Engineer: What is the target, and where is the site?

Analyst: It is a bacterial nuclease. The site is mostly helical, with a hydrophobic patch bordered by charged residues and loops. All structures and binding outcomes here are computed, not measured.

Engineer: The target sequence is: MTKRWVINASPIISLTKIDRIHLLEQLCDKMVIPQGVADEIKLGGYNDSAAIWIEKHAQPFIQPVSVIDPKVANWDLGLGESHVLSWAIEHSGYEAVLDDLAARKAAKVLQIPVRGTISVVILAKQQGFITSVREDLESLIEVGLRISPTLMKQAIALAGEA

The starting design, a 94-residue minibinder, is: DDDEEEEERRDREIRRLARLSLPEIIETLRERIAEGNPDDAEEVIEILRQFPDYLGDNGEKLFDPFAEVARKNSKLFDPYNRLFEDFYFERESQ

In silico complex, binder last:
Amino acid sequence: MTKRWVINASPIISLTKIDRIHLLEQLCDKMVIPQGVADEIKLGGYNDSAAIWIEKHAQPFIQPVSVIDPKVANWDLGLGESHVLSWAIEHSGYEAVLDDLAARKAAKVLQIPVRGTISVVILAKQQGFITSVREDLESLIEVGLRISPTLMKQAIALAGEA
Amino acid sequence: DDDEEEEERRDREIRRLARLSLPEIIETLRERIAEGNPDDAEEVIEILRQFPDYLGDNGEKLFDPFAEVARKNSKLFDPYNRLFEDFYFERESQ
């Protein structure tokens, strides 16, 4: 099955900080970073690892989104999140990769497939691209991703590391 | 059209499952997965995704039995991985 992902800012920021941004390309066949997402990441500062990665490596994946779908606009999400969900509405077969709870809820109501950064890491382990979900999730916590102890325990169990 | 027919089948299944007790739901879903039809198992997991309020305090009892099966079935793993994440984020945000 061909995986097509449209990526929000949080997964890019988090994965670059733990030196795992390459997992996105390894796990999907088509990757899209909407222009609004790229713009938000660049505003985070030129010394930010995600901003550097966007500038130096992400250009092949950046796509414009000319219109925010009215159904997405009703949710008052950030620009990047609105671009991600609008892309997925307009282009069939895309899954949104995003972490914000409001954006995830919007995706579910709009019947857009969604996963977050934790799911990416778990999938990477299942496909043999990393050796430890526990280690990578601990690194994600250190760089600011919110992962509860319960979610951590269950992610490790799903990965077969318990 | 095919999407509409499949959505109607899912809605009917959701209404049927909603009338069952939690042990009955678990057994029904395990039987569908055990029959070896990956498409039915994936459908069951997508049905679970549509029951956030139903999955409240008992949700772990629905998900935990499927983790081992999901790890061994690549067609099931990815849908379960997405649903697992949604389930725990939703519970913890309530």
């Amino acid at each position: 099955m061909t995986k097509r992902w449209v990526i929000n800012a949080s997964p890019i920021i988090s994965l670059t900080k733990i030196d795992r941004i390459h997992l996105l390309e390894q796990l999907c066949d088509k990757m899209v970073i909407p222009q609004g997402v790229a713009d938000e990441i660049k505003l985070g500062g030129y010394n930010d690892s995600a901003a550097i990665w966007i500038e130096k490596h992400a250009q092949p994946f950046i796509q414009p989104v000319s219109v925010i779908d009215p159904k997405v606009a009703n949710w008052d999400l950030g620009l990047g999140e609105s671009h991600v969900l609008s892309w997925a509405i307009e282009h069939s077969g895309y899954e949104a990769v995003l972490d914000d709870l409001a954006a995830r809820k919007a995706a579910k109501v709009l019947q857009i497939p969604v996963r977050g950064t934790i799911s990416v890491v778990i999938l990477a382990k299942q496909q043999g691209f990393i050796t430890s979900v526990r280690e990578d999730l601990e690194s994600l916590i250190e760089v600011g991703l919110r992962i509860s102890p319960t979610l951590m325990k269950q992610a490790i169990a799903l990965a077969g590391e318990a | 059209d095919d999407d509409e027919e499949e959505e109607e089948r899912r809605d009917r299944e959701i209404r049927r499952l909603a009338r069952l007790s939690l042990p009955e739901i678990i057994e029904t879903l395990r039987e569908r997965i055990a029959e070896g039809n990956p498409d039915d198992a994936e459908e069951v997991i997508e049905i679970l995704r549509q029951f956030p309020d139903y999955l409240g305090d008992n949700g772990e009892k629905l998900f935990d039995p499927f983790a081992e099966v999901a790890r061994k079935n690549s067609k099931l793993f990815d849908p379960y991985n997405r649903l697992f994440e949604d389930f725990y984020f939703e519970r913890e945000s309530q």

The first round changes E to R at position 92, in the binder's helix 6, where E92 hydrogen-bonds to target S148. Can this variant out-bind the starting design?

Analyst: No, the prediction is a tie, so the starting design remains our baseline, the best so far. R92 rests against S148 without the hydrogen bond, which suggests that bond is dispensable.

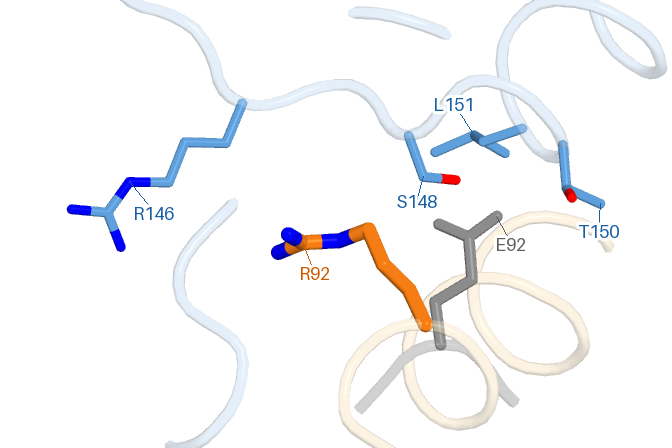
E to R at position 92 near target S148 and T150, with the old side chain gray, the new one orange and target residues blue. In every panel, a dashed line is a polar contact in that particular model; the text follows the consensus of the predictions, so the two can differ.

Engineer: Next come R to E at position 71, in helix 5, and N to M at position 81, in helix 6. R71 touches target L158, while N81 hydrogen-bonds to target S119 and touches I122. Does binding survive intact?

Analyst: No, it is predicted to weaken, and no reliable pose emerges. Reversing a charge or crowding S119 with a longer side chain could each be responsible.

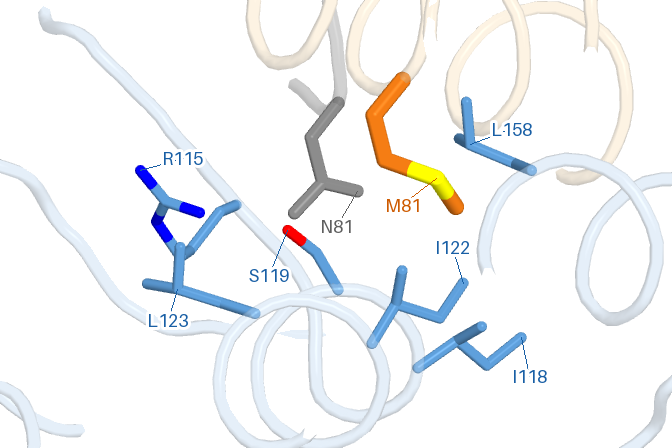
N to M at position 81, with target S119, I122 and L123.

Engineer: Take F to A at position 77 and R to Y at position 82, both in helix 6. F77 lies against target I122, L123, Q126 and L158. R82 forms a salt bridge with target E95, close to the like-charged R115. Does this improve binding?

Analyst: No, it makes predicted binding far worse, leaving the pose uncertain. Alanine probably leaves the hydrophobic patch uncovered, though the lost salt bridge may also matter.

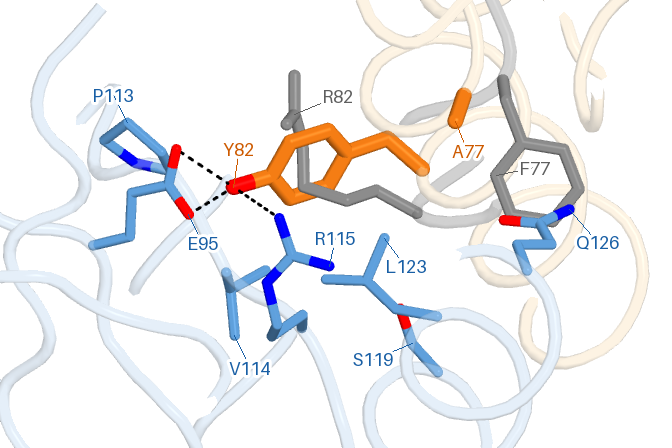
F to A at position 77 and R to Y at position 82, with target E95, R115, L123 and Q126.

Engineer: Now F to H at position 77, Y to W at position 80 and F to V at position 84. All three original rings touch target L158, and F84 also reaches I122, L151, Q154 and A155. How well does this variant bind?

Analyst: Probably less well than the baseline, and the model cannot place it with confidence. Histidine is more polar, valine smaller and tryptophan bulkier, so any of them could spoil the fit.

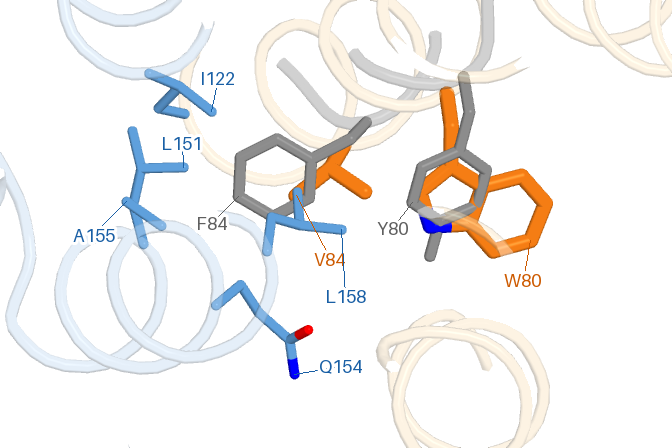
F to V at position 84 and Y to W at position 80, with target I122, L151 and L158.

Engineer: Consider R to M at position 49, in helix 3, with Y to S at positions 80 and 88. R49 grazes target K108, Y80 touches L158, and Y88 covers T150, L151 and Q154. Can this variant out-bind the baseline?

Analyst: No, it falls far short in the prediction, with no dependable pose. The likeliest cause is that serines cannot cover the surface the rings did.

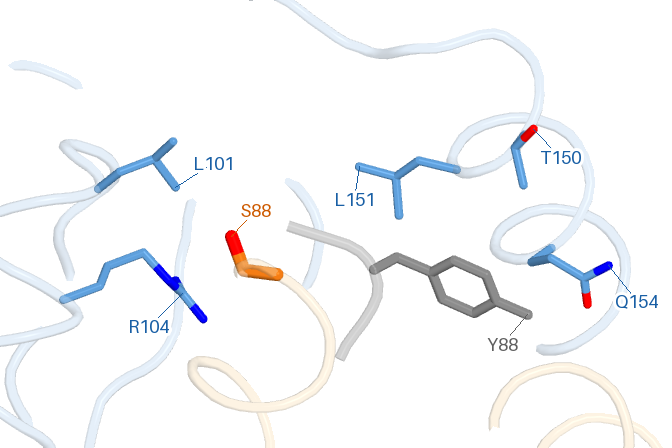
Y to S at position 88, laid onto the earlier design's pose, with target T150, L151 and Q154.

Engineer: What about N to G at position 81 and F to E at position 89? N81 bonds to target S119, and F89 sits against L101, R104 and L151. Does binding survive intact?

Analyst: No, it is expected to weaken, and the pose is unresolved. Glycine may destabilize helix 6, while glutamate would bring a charge up against leucines.

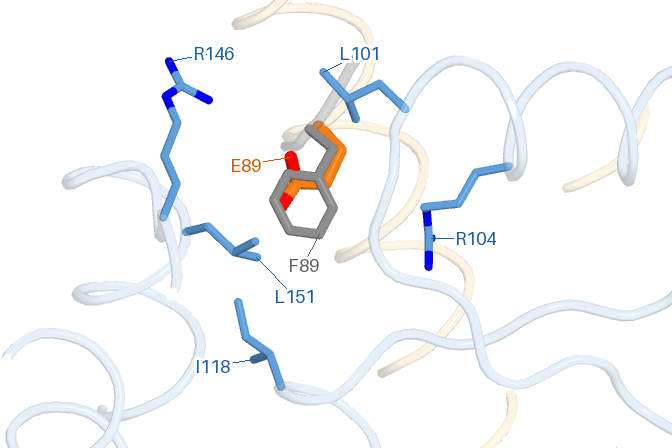
F to E at position 89, with target L101, R104 and L151.

Engineer: This round has R to M at position 49, E to I at position 85 and E to L at position 90. R49 brushes target K108, and E90 forms a salt bridge with it. E85 pairs with target R104 and hydrogen-bonds to the backbone of G116, I118 and S119. Does binding improve?

Analyst: No, the predicted effect is roughly neutral, so the baseline stays. M49 has no steady contact, and L90 leans on K108. I85 meets target I118, I122, L151, A155 and L158, while binder F84 loses I122 and L151. New hydrophobic packing may offset the lost polar bonds.

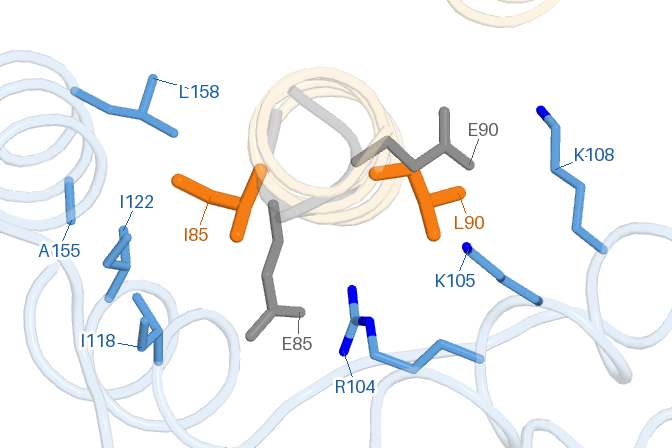
E to I at position 85 and E to L at position 90, with target K108, I118 and I122.

Engineer: Next is A to N at position 67, in helix 5, where A67 only just reaches target L158. How well does this variant bind?

Analyst: Probably better than before, so it becomes the baseline. N67 packs against L158, and binder R71 switches from packing on that residue to hydrogen-bonding with its backbone. The larger side chain seems to fill space at the patch's edge.

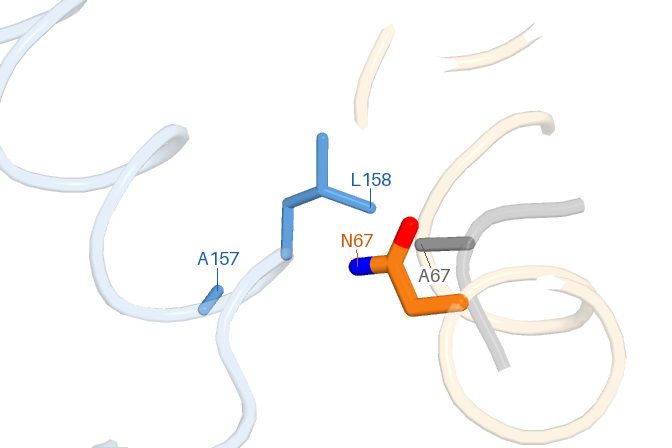
A to N at position 67, with target A157 and L158.

Engineer: Now D to L at position 64, in helix 4, and F to M at position 89. D64 skims target Q154, and F89 currently rests on R104. Can this variant out-bind the baseline?

Analyst: Yes, it is predicted to, and both mutations carry forward. L64 lightly touches Q154 and A157, and M89 still rests on R104. Such similar contacts do not explain the gain.

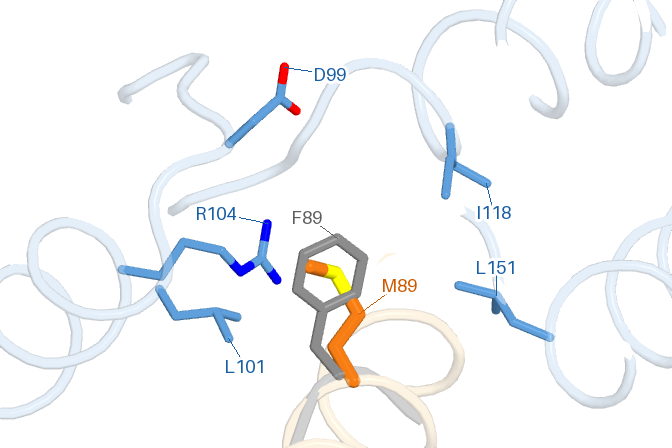
F to M at position 89, with target L101, R104 and L151.

Engineer: Take F to L at position 77 and R to E at position 82. F77 covers the patch around target I122 and L123, and R82 pairs with target E95. Does binding survive intact?

Analyst: No, it weakens sharply in the model, with no trustworthy pose. E82 could repel E95, and leucine may not fill the ring's place.

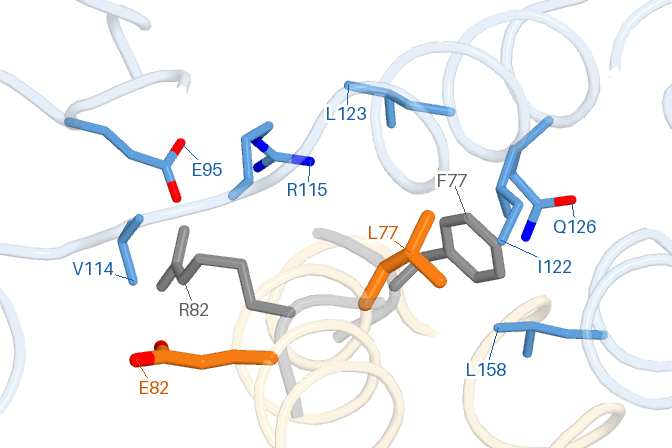
F to L at position 77 and R to E at position 82, with target E95, R115 and I122.

Engineer: What about D to E at position 3, in helix 1, where the binder makes no steady target contact? Does it improve binding?

Analyst: No, it is roughly neutral in the prediction and is not kept. E3 keeps the charge and likewise stays clear of the target.

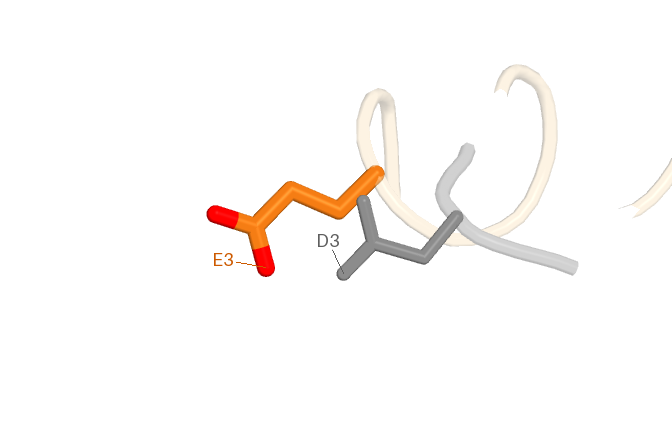
D to E at position 3, with no target residue close enough to draw.

Engineer: Next are R to Q at position 71 and E to D at position 85. R71 now hydrogen-bonds to target Q126 and the backbone of A157 and L158, and packs against A159 and G160. E85 bonds to target R104 and the G116 and S119 backbone. How well does this variant bind?

Analyst: Probably less well than the baseline. Q71 keeps only the A157 and L158 bonds. D85 holds R104 and G116 but loses the S119 bond. Both side chains are shorter, so reach may be the problem.

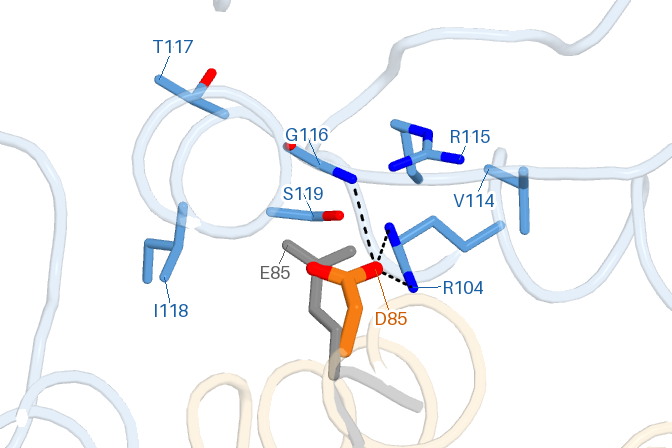
E to D at position 85, with target R104, G116 and S119.

Engineer: Consider R to Y at position 49 and E to D at position 92. R49 has no steady contact at this stage, and E92 hydrogen-bonds to target S148. Can this variant out-bind the baseline?

Analyst: Yes, the model says it can, making it the new baseline. Y49 packs against target K108 and hydrogen-bonds to the V114 backbone, while D92 keeps the S148 bond. The tyrosine's added foothold is a plausible cause, though neither mutation appears alone.

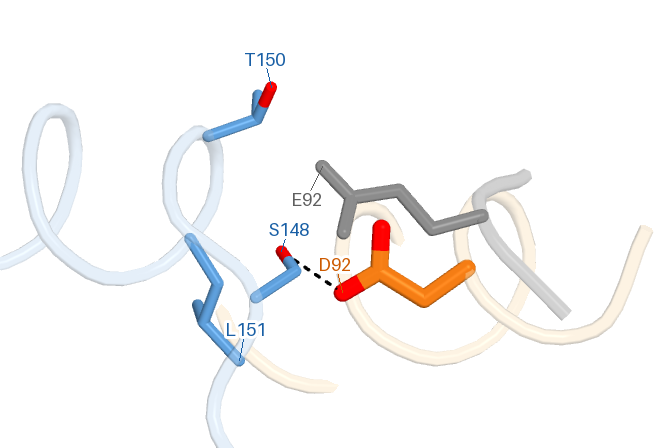
E to D at position 92, with target S148, T150 and L151.

Engineer: Now D to E at position 3, N to A at position 81 and R to M at position 82. Binder D3 is off the interface, N81 bonds to target S119, and R82 pairs with target E95 beside V114 and R115. Does binding survive intact?

Analyst: Yes, and it is predicted to improve, so all three carry forward. E3 stays out of contact, A81 grazes S119, I122 and L123, and M82 packs against E95, P113 and R115. Methionine may help by removing repulsion from R115, and alanine by stabilizing the helix, but their shares are unknown.

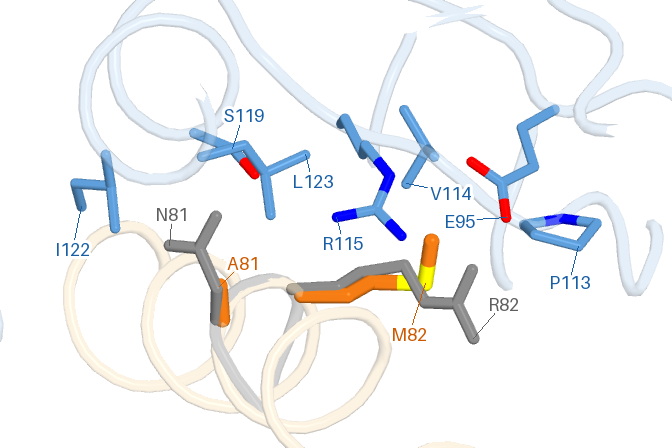
R to M at position 82 and N to A at position 81, with target E95, R115 and S119.

Engineer: Take R to K at position 71 alone. R71 touches target Q126 and the stretch from A157 to G160. Does this improve binding?

Analyst: No, it makes predicted binding worse. K71 keeps the Q126 and L158 bonds and packs against L158, but loses A157, A159 and G160. With the charge unchanged, arginine's broad, hydrogen-bonding tip appears to be what matters.

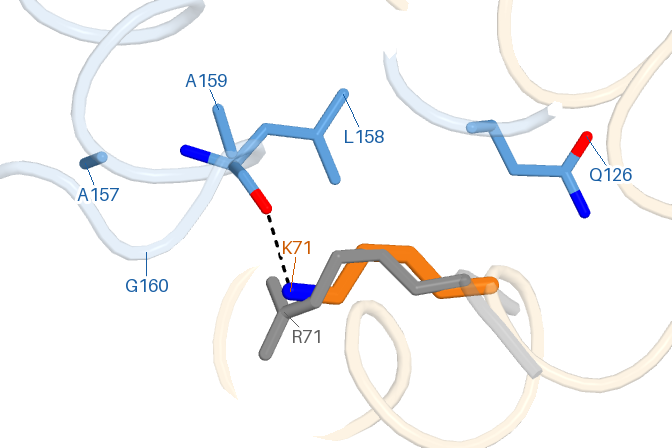
R to K at position 71, with target Q126 and A157 to G160.

Engineer: Next are K to E at position 61, in helix 4, and A to V at position 70, in helix 5. Neither original residue steadily touches the target. How well does this variant bind?

Analyst: Probably better than before, and it becomes the baseline. V70 just reaches target L158, E61 makes no steady contact, and binder D86 regains a salt bridge with target R104, lost when A81 and M82 arrived. Other contacts disappear, so the reason for the gain is unclear.

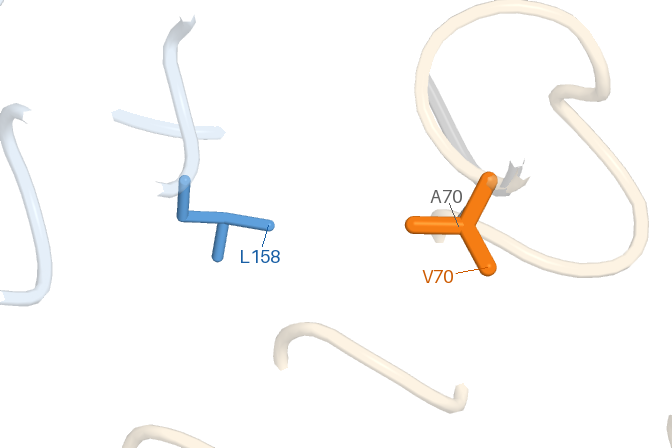
A to V at position 70, with target L158.

Engineer: What about E to D at position 60, in helix 4, with R to K at position 71? E60 has no steady contact, while R71 holds target Q126 and A157 to G160. Can this variant out-bind the baseline?

Analyst: No, it is predicted to fall far short. D60 brushes target Q154, and K71 retains only its main-chain bond to Q126. Losing the hold around L158 probably hurts, though D60 may contribute.

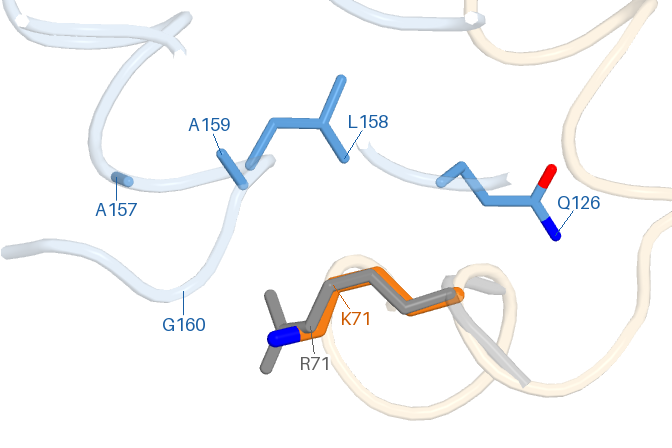
R to K at position 71, with target Q126, A157 and L158.

Engineer: Which design is best overall?

Analyst: The baseline that gained E61 and V70. It is predicted to bind far better than the start, with a confidently modelled interface, and its sequence is: DDEEEEEERRDREIRRLARLSLPEIIETLRERIAEGNPDDAEEVIEILYQFPDYLGDNGEELFLPFNEVVRKNSKLFDPYAMLFEDFYMERDSQ

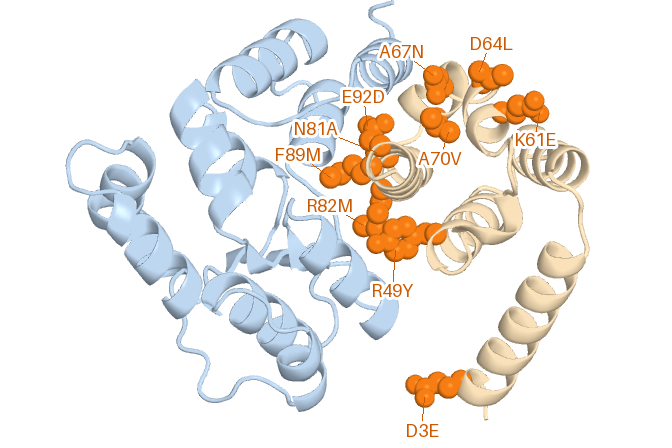
The whole final complex, with the target pale blue, the binder pale orange and side chains that differ from the start as orange spheres.

Engineer: So what does this target want from a binder?

Analyst: The predictions favor an aromatic face on helix 6, with binder F77, Y80, F84 and Y88 covering target I122, L123, L151 and L158. Every variant that replaces one of these rings fares worse, although always alongside other mutations. The clearest single-position preferences are asparagine over alanine at 67 and arginine over lysine at 71, both beside target L158.

Around that core, binder D78 pairs with target K3 and R115, E85 with R104, and D86 with R104 and K108. Position 85 tolerates isoleucine in one combination, and position 92 tolerates either charge. The favored combinations also put tyrosine at 49 against target K108, a small alanine at 81, and uncharged, flexible methionines at 82 and 89.

The predictions argue against shrinking the aromatic face or giving up R71 and, less certainly, against glutamate at 82 or 89, aspartate at 85, and glycine or methionine at 81.